User: What surface does this nanobody cover on its target, a BrnT family toxin from Verrucomicrobiota?

Target sequence: MEFDWINSPAGLGDLTPREVEETFEDPFSIRLLPELDDSSDARYFILGRAVSGKLLFTVFWTDGKRYRIIQSRVMTEAEAGFYERKNAELNN

Starting nanobody: QVQLQESGGGLVQAGGSLRLSCAASGTIFRILYSGWYRQAPGKERELVAGISSSGYTYYADSVKGRFTISRDNAKNTVYLQMNSLKPEDTAVYYCAVLTLRSSPGLELEEYWGQGTQVTVSS

In silico complex, binder last:
């Protein structure tokens, strides 16, 4: 997995690139694919936990080899609730 | 802002079939995931089937081979085809959708329907 940080996203705030990368290694991460449309701007979403325990919502693009982070932030309370509920449901 | 309307429930004899529908209306940017849940009296709600925006499907072991989830993106509607119904399938069935809102920023929201009763007589 290779991340492209050449054009660092403005929406990273206080997050570090490493924290974002860690969420892709989270075995409980939830990857959400948007409905495909005819545009070339397909975006993917991941809900994942960094090693520090931060729960991140990340928007990214990938061609299967490289991953370009478009935006990342701490999950909202609703998003964290969905993350935890889905993991409880699927990992029982 | 988003409303879900379940339909298609009812009373059916064991071995019969029903098709549930869940139509989403309101201000919808994108639906990323849809799921059917059920809750029988005295039991906890359980996930029955799910479908992602990419078409990936999930089924609980108790319904594999009998139930099929599908969707019609043009109508923002998800379906659950239930075949070979058993009395154990008796429950209130709920749909839930995970939506992406684009304003004021990208945010995930989850909505639930009010439920539809399915009763399977022996």
């Amino acid at each position: 997995m290779e991340f492209d940080w050449i054009n660092s996203p403005a929406g990273l705030g206080d997050l570090t690139p490493r924290e974002v990368e860690e969420t892709f290694e989270d075995p409980f991460s939830i990857r959400l694919l948007p409905e495909l449309d005819d545009s070339s701007d397909a975006r993917y979403f991941i809900l994942g936990r960094a090693v520090s325990g931060k729960l991140l919502f990340t928007v990214f693009w990938t061609d299967g080899k490289r991953y370009r982070i478009i935006q990342s932030r701490v999950m909202t309370e609703a998003e964290a609730g969905f993350y935890e509920r889905k993991n409880a449901e699927l990992n029982n | 802002q988003v409303q879900l309307q379940e339909s298609g429930g009812g009373l059916v004899q064991a071995g019969g079939s029903l098709r549930l529908s869940c139509a989403a209306s309101g201000t919808i940017f994108r639906i990323l995931y849809s799921g059917w849940y059920r809750q029988a009296p005295g039991k906890e709600r359980e996930l029955v089937a799910g479908i992602s925006s990419s078409g990936y499907t999930y089924y609980a072991d108790s319904v594999k081979g009998r139930f099929t989830i599908s969707r019609d993106n043009a109508k923002n509607t998800v379906y659950l085809q239930m075949n070979s119904l058993k009395p154990e399938d008796t429950a209130v069935y709920y749909c839930a959708v995970l939506t992406l809102r684009s304003s004021p920023g990208l945010e995930l929201e989850e909505y639930w329907g009010q439920g539809t009763q399915v009763t399977v007589s022996s």

Reply: It covers a hydrophobic strand face (Leu32, Phe45, Leu47, Phe57, Val59), the Leu33–Glu35 loop and a helix bearing Glu79, Phe82, Arg85, Lys86 and Glu89. All structures and outcomes here are computed predictions, with no binding measurements behind them. Numbering is sequential along each chain, rather than an antibody scheme. Changed residues are the nanobody's, and the partners they touch are the target's.

User: In CDR3, Glu107 rests on Thr76, while Glu110 lies against Phe82 and pairs with Arg85. What does Glu107→Tyr + Glu110→Tyr do?

Reply: Predicted binding is reduced, and the variant has no reliable placement. Tyrosine cannot keep the salt bridge to Arg85, which may contribute.

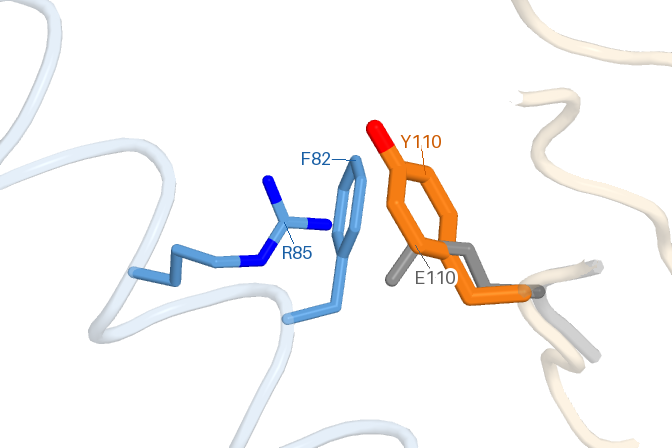
Glu110→Tyr overlaid on the earlier pose near Phe82 and Arg85, with the old side chain gray, the new orange and target residues blue. Each close-up shows one of several predicted models, with close polar atoms joined by dashes; the text counts only contacts that most of the models share.

User: Pro104 has no steady partner. What about Pro104→Glu + Glu107→His, again changing the residue on Thr76?

Reply: This pair reduces predicted binding and leaves the pose uncertain. Losing proline could loosen CDR3, but the two effects cannot be separated.

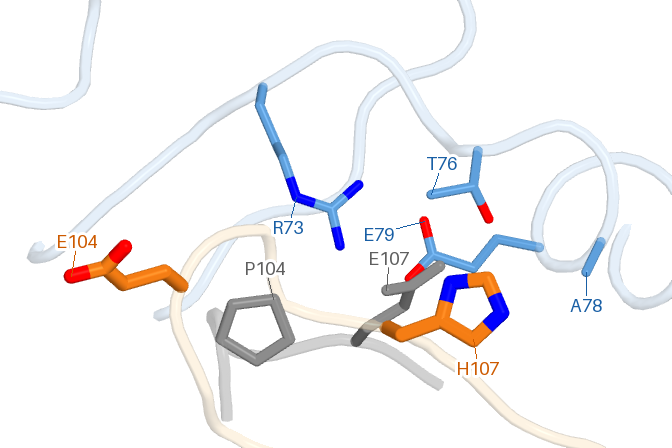
Pro104→Glu + Glu107→His overlaid on the earlier pose near Arg73, Thr76 and Glu79.

User: Arg30 in CDR1 grazes Pro34 and Asp37. Leu106 touches Val59 and makes a backbone hydrogen bond to Arg73. And Arg30→Lys + Leu106→Arg?

Reply: Predicted binding is reduced, with no dependable pose. Arginine at 106 brings charge to a hydrophobic patch, probably a poor match.

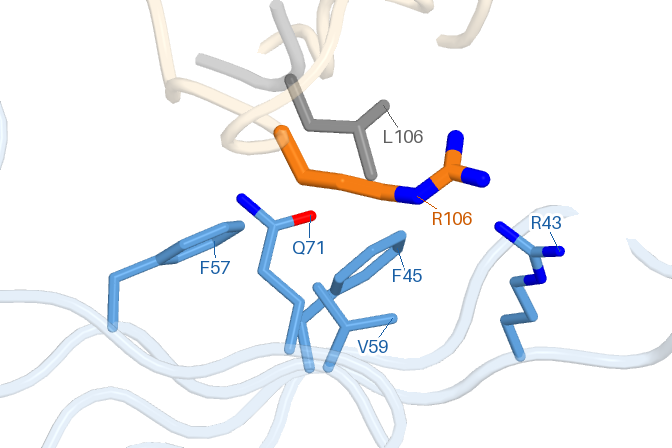
Leu106→Arg overlaid on the earlier pose near Phe45, Phe57 and Val59.

User: How does Leu106→Gln + Glu110→Ser fare, at the contacts with Val59 and Arg85?

Reply: It also reduces predicted binding, and the model cannot place it securely. Giving up a nonpolar side chain and a salt bridge together is a plausible cause.

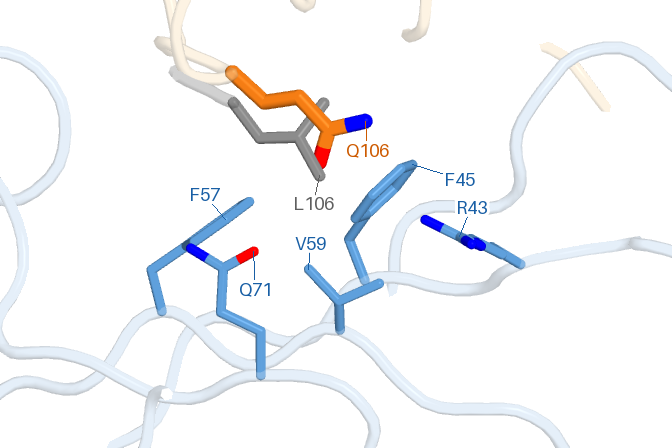
Leu106→Gln overlaid on the earlier pose near Phe45, Phe57 and Val59.

User: Neither Ser34 in CDR1 nor Ser52 in CDR2 steadily touches the target. What comes of Ser34→Ala + Ser52→Tyr?

Reply: Predicted binding is greatly improved, and this becomes the working design. Tyr52 reaches the target's Leu32, plausibly covering hydrophobic surface that serine cannot. Ala34 still has no partner, but might help from within the nanobody, so the credit stays shared.

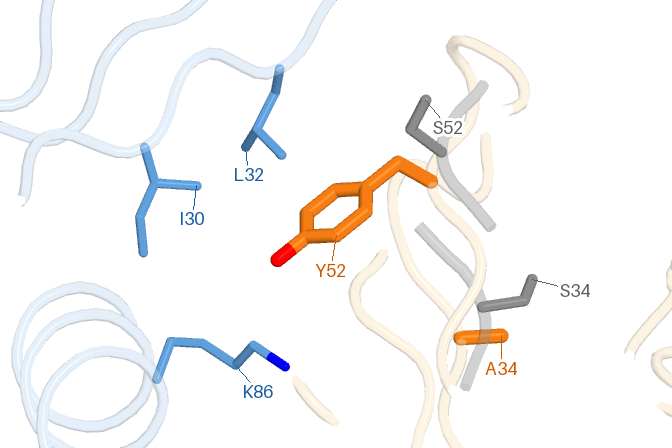
Ser34→Ala + Ser52→Tyr near the target's Ile30, Leu32 and Lys86.

User: The nanobody's Leu32 sits against the target's Leu32 and Phe45, and Ser54 against Leu33. What of Leu32→Ile + Ser54→Lys?

Reply: Predicted binding is sharply reduced. Lys54 keeps Leu33 and adds a salt bridge to Asp38, but Ile32 loses Phe45. An exposed charge pair may not repay that lost packing.

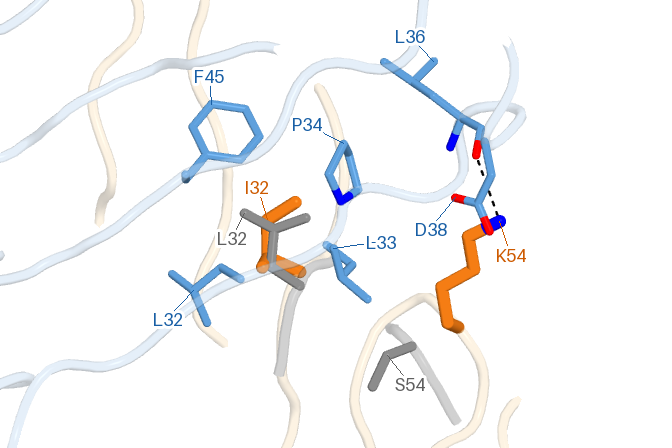
Leu32→Ile + Ser54→Lys near the target's Leu32, Leu33, Asp38 and Phe45.

User: Arg101 has no regular contact, and Leu106 rests on Val59. What happens with Arg101→Leu + Leu106→Val?

Reply: The result is reduced predicted binding. Val106 keeps the backbone bond to Arg73 but trades Val59 for Phe45 and Phe57, while Leu101 finds no partner. Leucine's reach may matter at 106, though the contacts leave the cause open.

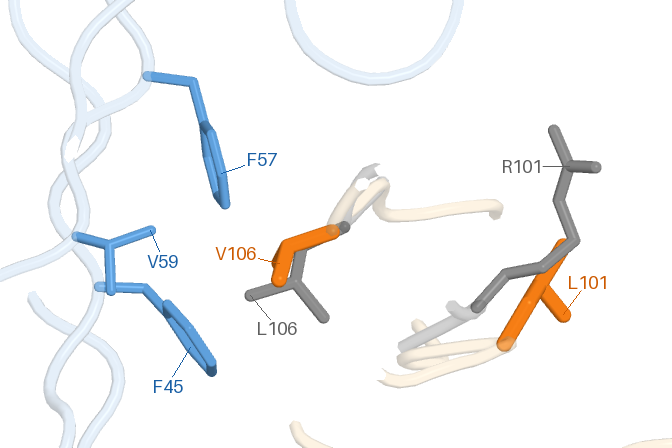
Arg101→Leu + Leu106→Val near Phe45, Phe57 and Val59.

User: Tyr52 and CDR3's Leu98 both touch the target's Leu32, and Leu98 also meets Phe82. How about Tyr52→Met + Leu98→Phe?

Reply: Predicted binding is much reduced. Met52 only brushes Ile30, Leu32 and Lys86. Phe98 adds Glu79, and the nanobody's Tyr37 switches a hydrogen bond from Arg85 to Lys86. Looser packing at 52 or extra bulk at 98 could be responsible.

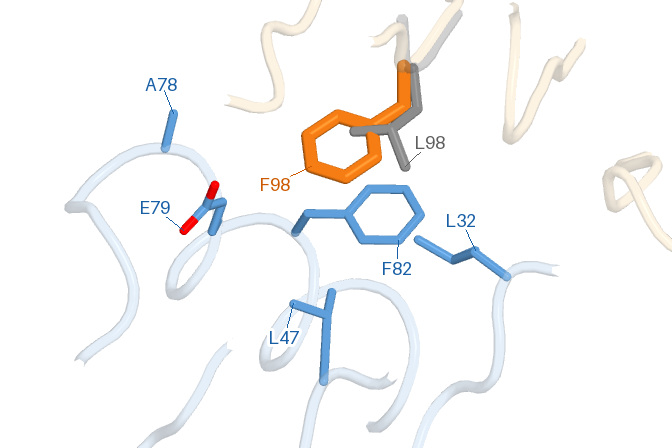
Leu98→Phe near the target's Leu32, Glu79 and Phe82.

User: Ser53 hydrogen-bonds to the backbone of Leu33, and Glu110 pairs with Arg85. What does Ser53→Asn + Glu110→Thr give?

Reply: A large reduction in predicted binding, without a trustworthy pose. Threonine cannot form the salt bridge, and asparagine may fit the backbone bond less well than serine.

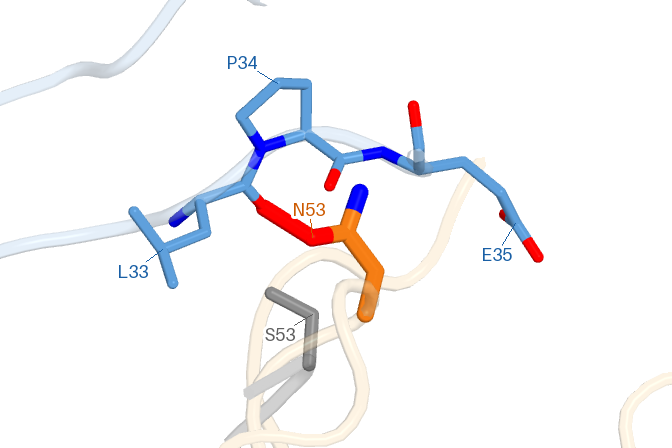
Ser53→Asn near the target's Leu33, Pro34 and Glu35.

User: Arg30 skims Pro34, while Leu98 lies on Leu32 and Phe82. What about Arg30→Ser + Leu98→Phe?

Reply: Here predicted binding is strongly reduced and the placement is doubtful. Phe98 recurs in a weaker variant, hinting that its ring fits poorly.

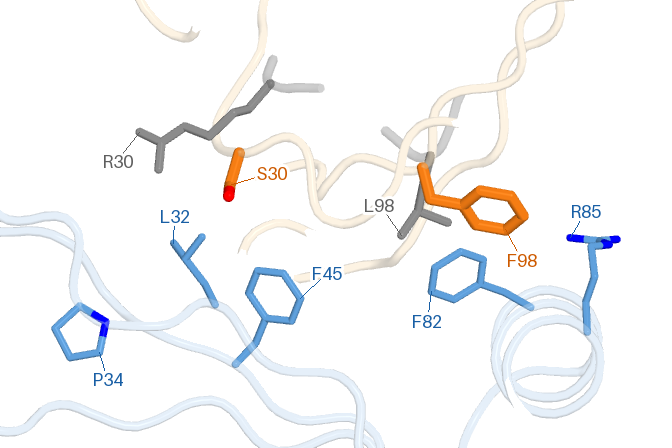
Arg30→Ser + Leu98→Phe near the target's Leu32, Pro34 and Phe82.

User: And Ser53→Gly + Leu98→Lys, where serine bonds to Leu33 and leucine meets Leu32 and Phe82?

Reply: Predicted binding is heavily reduced, and no convincing pose emerges. Glycine lacks serine's hydroxyl, and lysine puts charge between hydrophobic side chains; either could be costly.

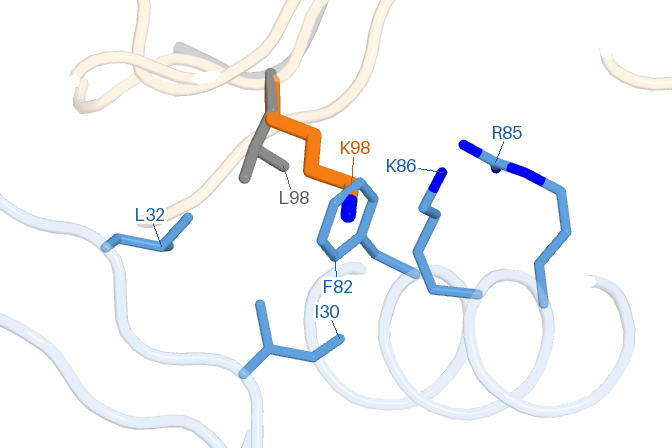
Leu98→Lys overlaid on the earlier pose near the target's Leu32, Phe82 and Lys86.

User: In CDR1, Leu32 contacts the target's Leu32 and Phe45. Tyr33 lies on Phe82 and Lys86, hydrogen-bonding to the latter. What follows from Leu32→Tyr + Tyr33→Ile?

Reply: Predicted binding is reduced by a wide margin. Tyr32 keeps both partners, while Ile33 touches Leu32 and Phe82 but loses Lys86 entirely. That loss is a likely contributor, as is possible crowding at 32.

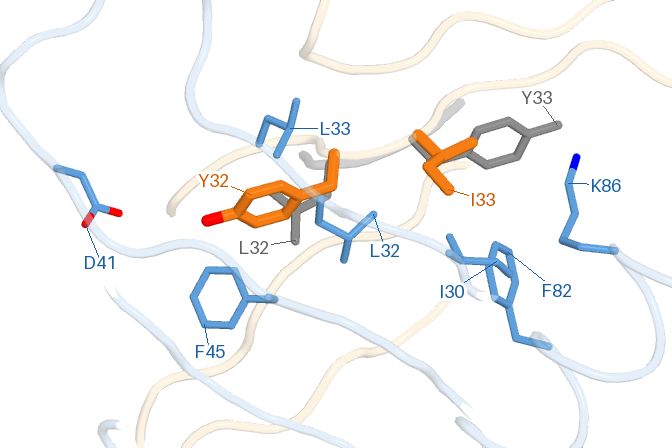
Leu32→Tyr + Tyr33→Ile near the target's Leu32, Phe45, Phe82 and Lys86.

User: Ser54 touches Leu33, and Leu98 touches Leu32 and Phe82. How does Ser54→Asn + Leu98→Gly do?

Reply: It greatly reduces predicted binding, leaving the pose unresolved. Glycine probably opens a gap against Phe82; asparagine's share is unknown.

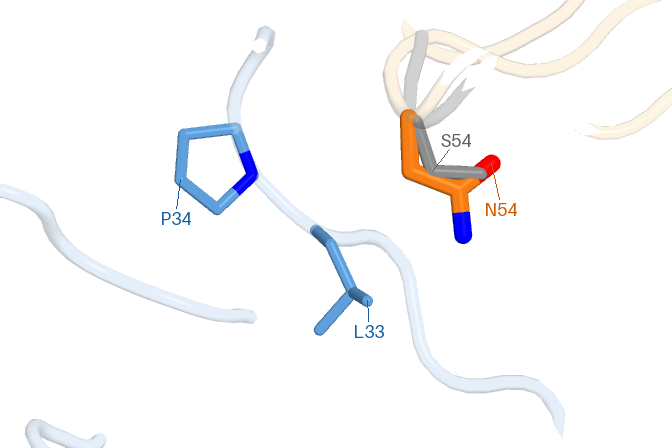
Ser54→Asn overlaid on the earlier pose near Leu33 and Pro34.

User: With Arg30 skimming Pro34 and Glu107 resting on Thr76, what does Arg30→Ser + Glu107→His do?

Reply: Predicted binding is improved, so both changes join the working design. Ser30 grazes Glu35, and His107 lightly touches Phe57, Arg73 and Glu79. The target's Glu35 gains a backbone hydrogen bond from the nanobody's Ile31 and loses its bond to framework Asn73. CDR1 may settle better, or removing an acid near Glu79 may help. Each change appears earlier in a weaker variant, so context evidently matters.

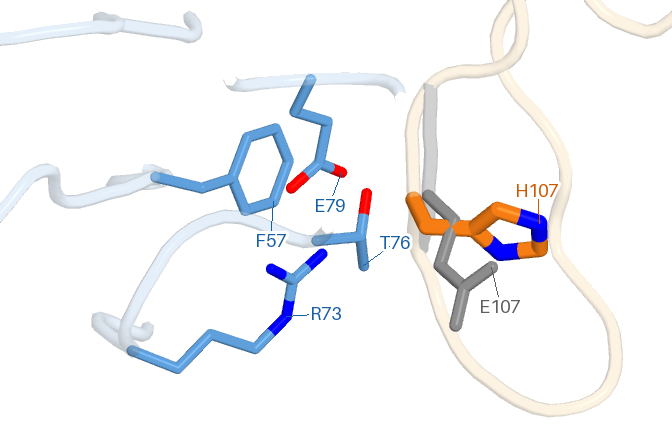
Glu107→His near Phe57, Arg73, Thr76 and Glu79.

User: Thr57 in CDR2 has no steady contact, and Leu98 now rests on Phe82. What about Thr57→Leu + Leu98→Phe?

Reply: Predicted binding is markedly reduced, with an unreliable pose. Phe98 now accompanies a loss alongside three different changes, suggesting that leucine fits here better.

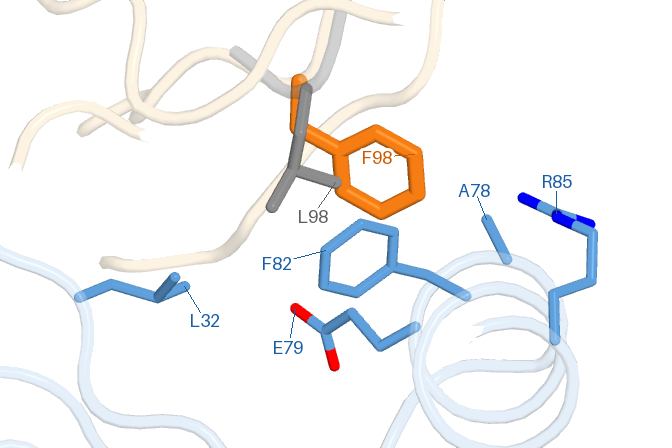
Leu98→Phe near the target's Leu32, Phe82 and Arg85.

User: Ser54 lies against Leu33, and Glu109 just reaches Ala78. What is the effect of Ser54→Ala + Glu109→Gly?

Reply: Predicted binding is substantially reduced. Ala54 keeps Leu33, and Gly109 has no steady partner. The target's Glu35 reverts from Ile31 to Asn73, and the nanobody's Trp112 leaves Arg85. Glycine might loosen CDR3, but the local contacts explain little.

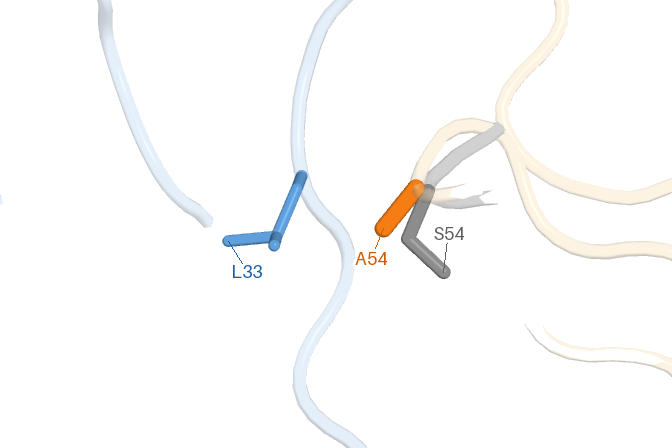
Ser54→Ala beside the target's Leu33.

User: Tyr33 meets Phe82 and bonds to Lys86, while Tyr52 covers Leu32. And Tyr33→Phe + Tyr52→Asp?

Reply: That brings a steep reduction in predicted binding. Phe33 keeps its packing but loses the hydrogen bond, and Asp52 has no lasting contact. The nanobody's Tyr37 also lets go of Arg85 and Glu89. The grip on both strand and helix seems to suffer.

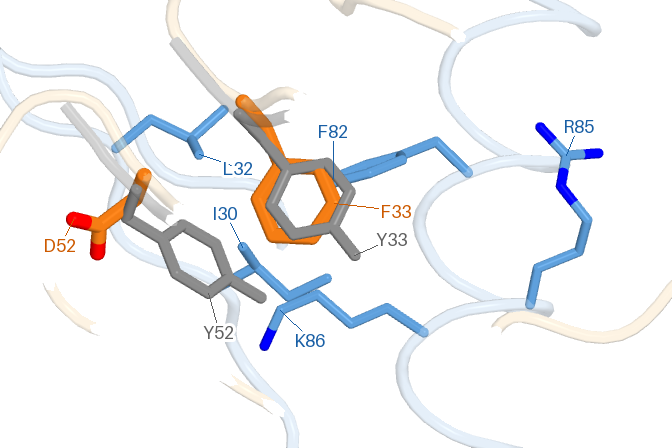
Tyr33→Phe + Tyr52→Asp near the target's Leu32, Phe82 and Lys86.

User: What about Tyr52→Glu + His107→Glu, replacing the ring on Leu32 and the light contacts with Phe57, Arg73 and Glu79?

Reply: Predicted binding is greatly reduced. Glu52 finds no stable partner, Glu107 returns to Thr76, and the nanobody's Ile31 loses its bond to Glu35. Glu107 is tolerated in the previous working design, so uncovering Leu32 is probably the larger cost.

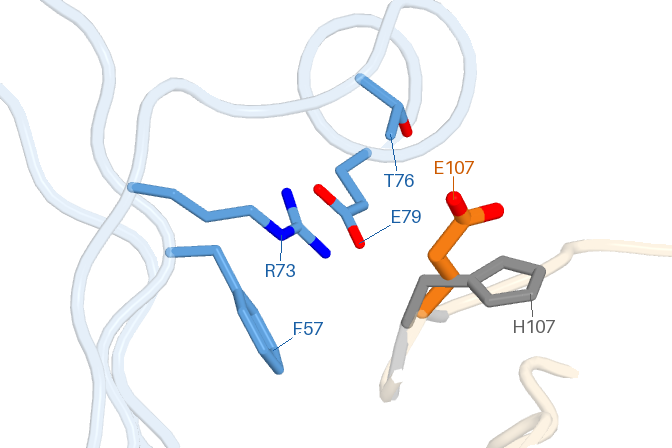
His107→Glu near Phe57, Arg73, Thr76 and Glu79.

User: Beside the lightly engaged His107, Leu108 nestles against Leu47, Phe57 and Glu79, with a backbone bond to Glu79. How does His107→Tyr + Leu108→His fare?

Reply: It reduces predicted binding severely, and no credible placement results. Polar histidine likely suits leucine's largely hydrophobic niche poorly, though Tyr107 may contribute.

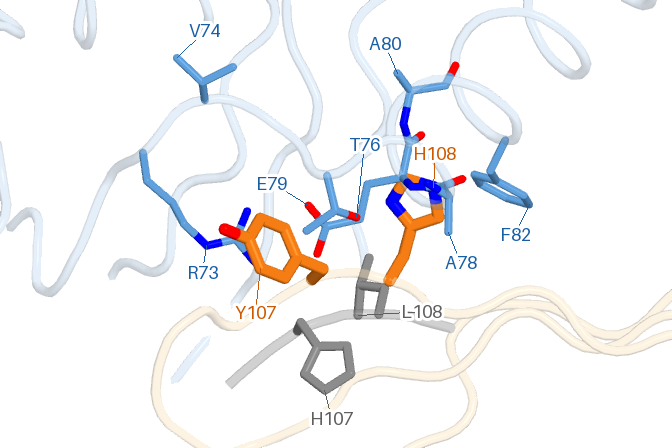
His107→Tyr + Leu108→His overlaid on the earlier pose near Arg73, Glu79 and Phe82.

User: Which design is best overall, and what does this target want?

Reply: The best carries Arg30→Ser + Ser34→Ala + Ser52→Tyr + Glu107→His. Its predicted binding is greatly improved over the start, with moderate confidence in the interface.

Final sequence: QVQLQESGGGLVQAGGSLRLSCAASGTIFSILYAGWYRQAPGKERELVAGIYSSGYTYYADSVKGRFTISRDNAKNTVYLQMNSLKPEDTAVYYCAVLTLRSSPGLHLEEYWGQGTQVTVSS

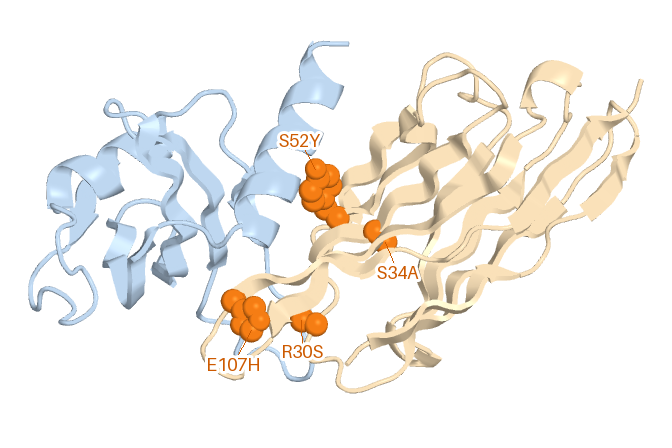
The whole final complex, with the target pale blue, the nanobody pale orange and side chains differing from the start as orange spheres.

Reply: The predictions favor close hydrophobic packing: Tyr52 and the nanobody's Leu32 on the target's Leu32, Leu100 on Phe45, Leu98 on Phe82, Leu106 on Val59, and Leu108 on the target's Leu47 and Phe57.

Around that core, they favor polar partners: Tyr33 for Lys86, Tyr37 for Arg85 and Glu89, Glu110 for Arg85, and Ser53 for the backbone of Leu33. The target's Glu35 meets the nanobody's Arg71 and the backbone of Ile31.

Since every change comes paired, preferences at single positions remain inferences. The predictions argue against acids at 52, polar side chains at 106 or 108, replacing Ser53 or Ser54, dropping the charge at 110, and exchanging Leu98 for a ring, a charge or glycine.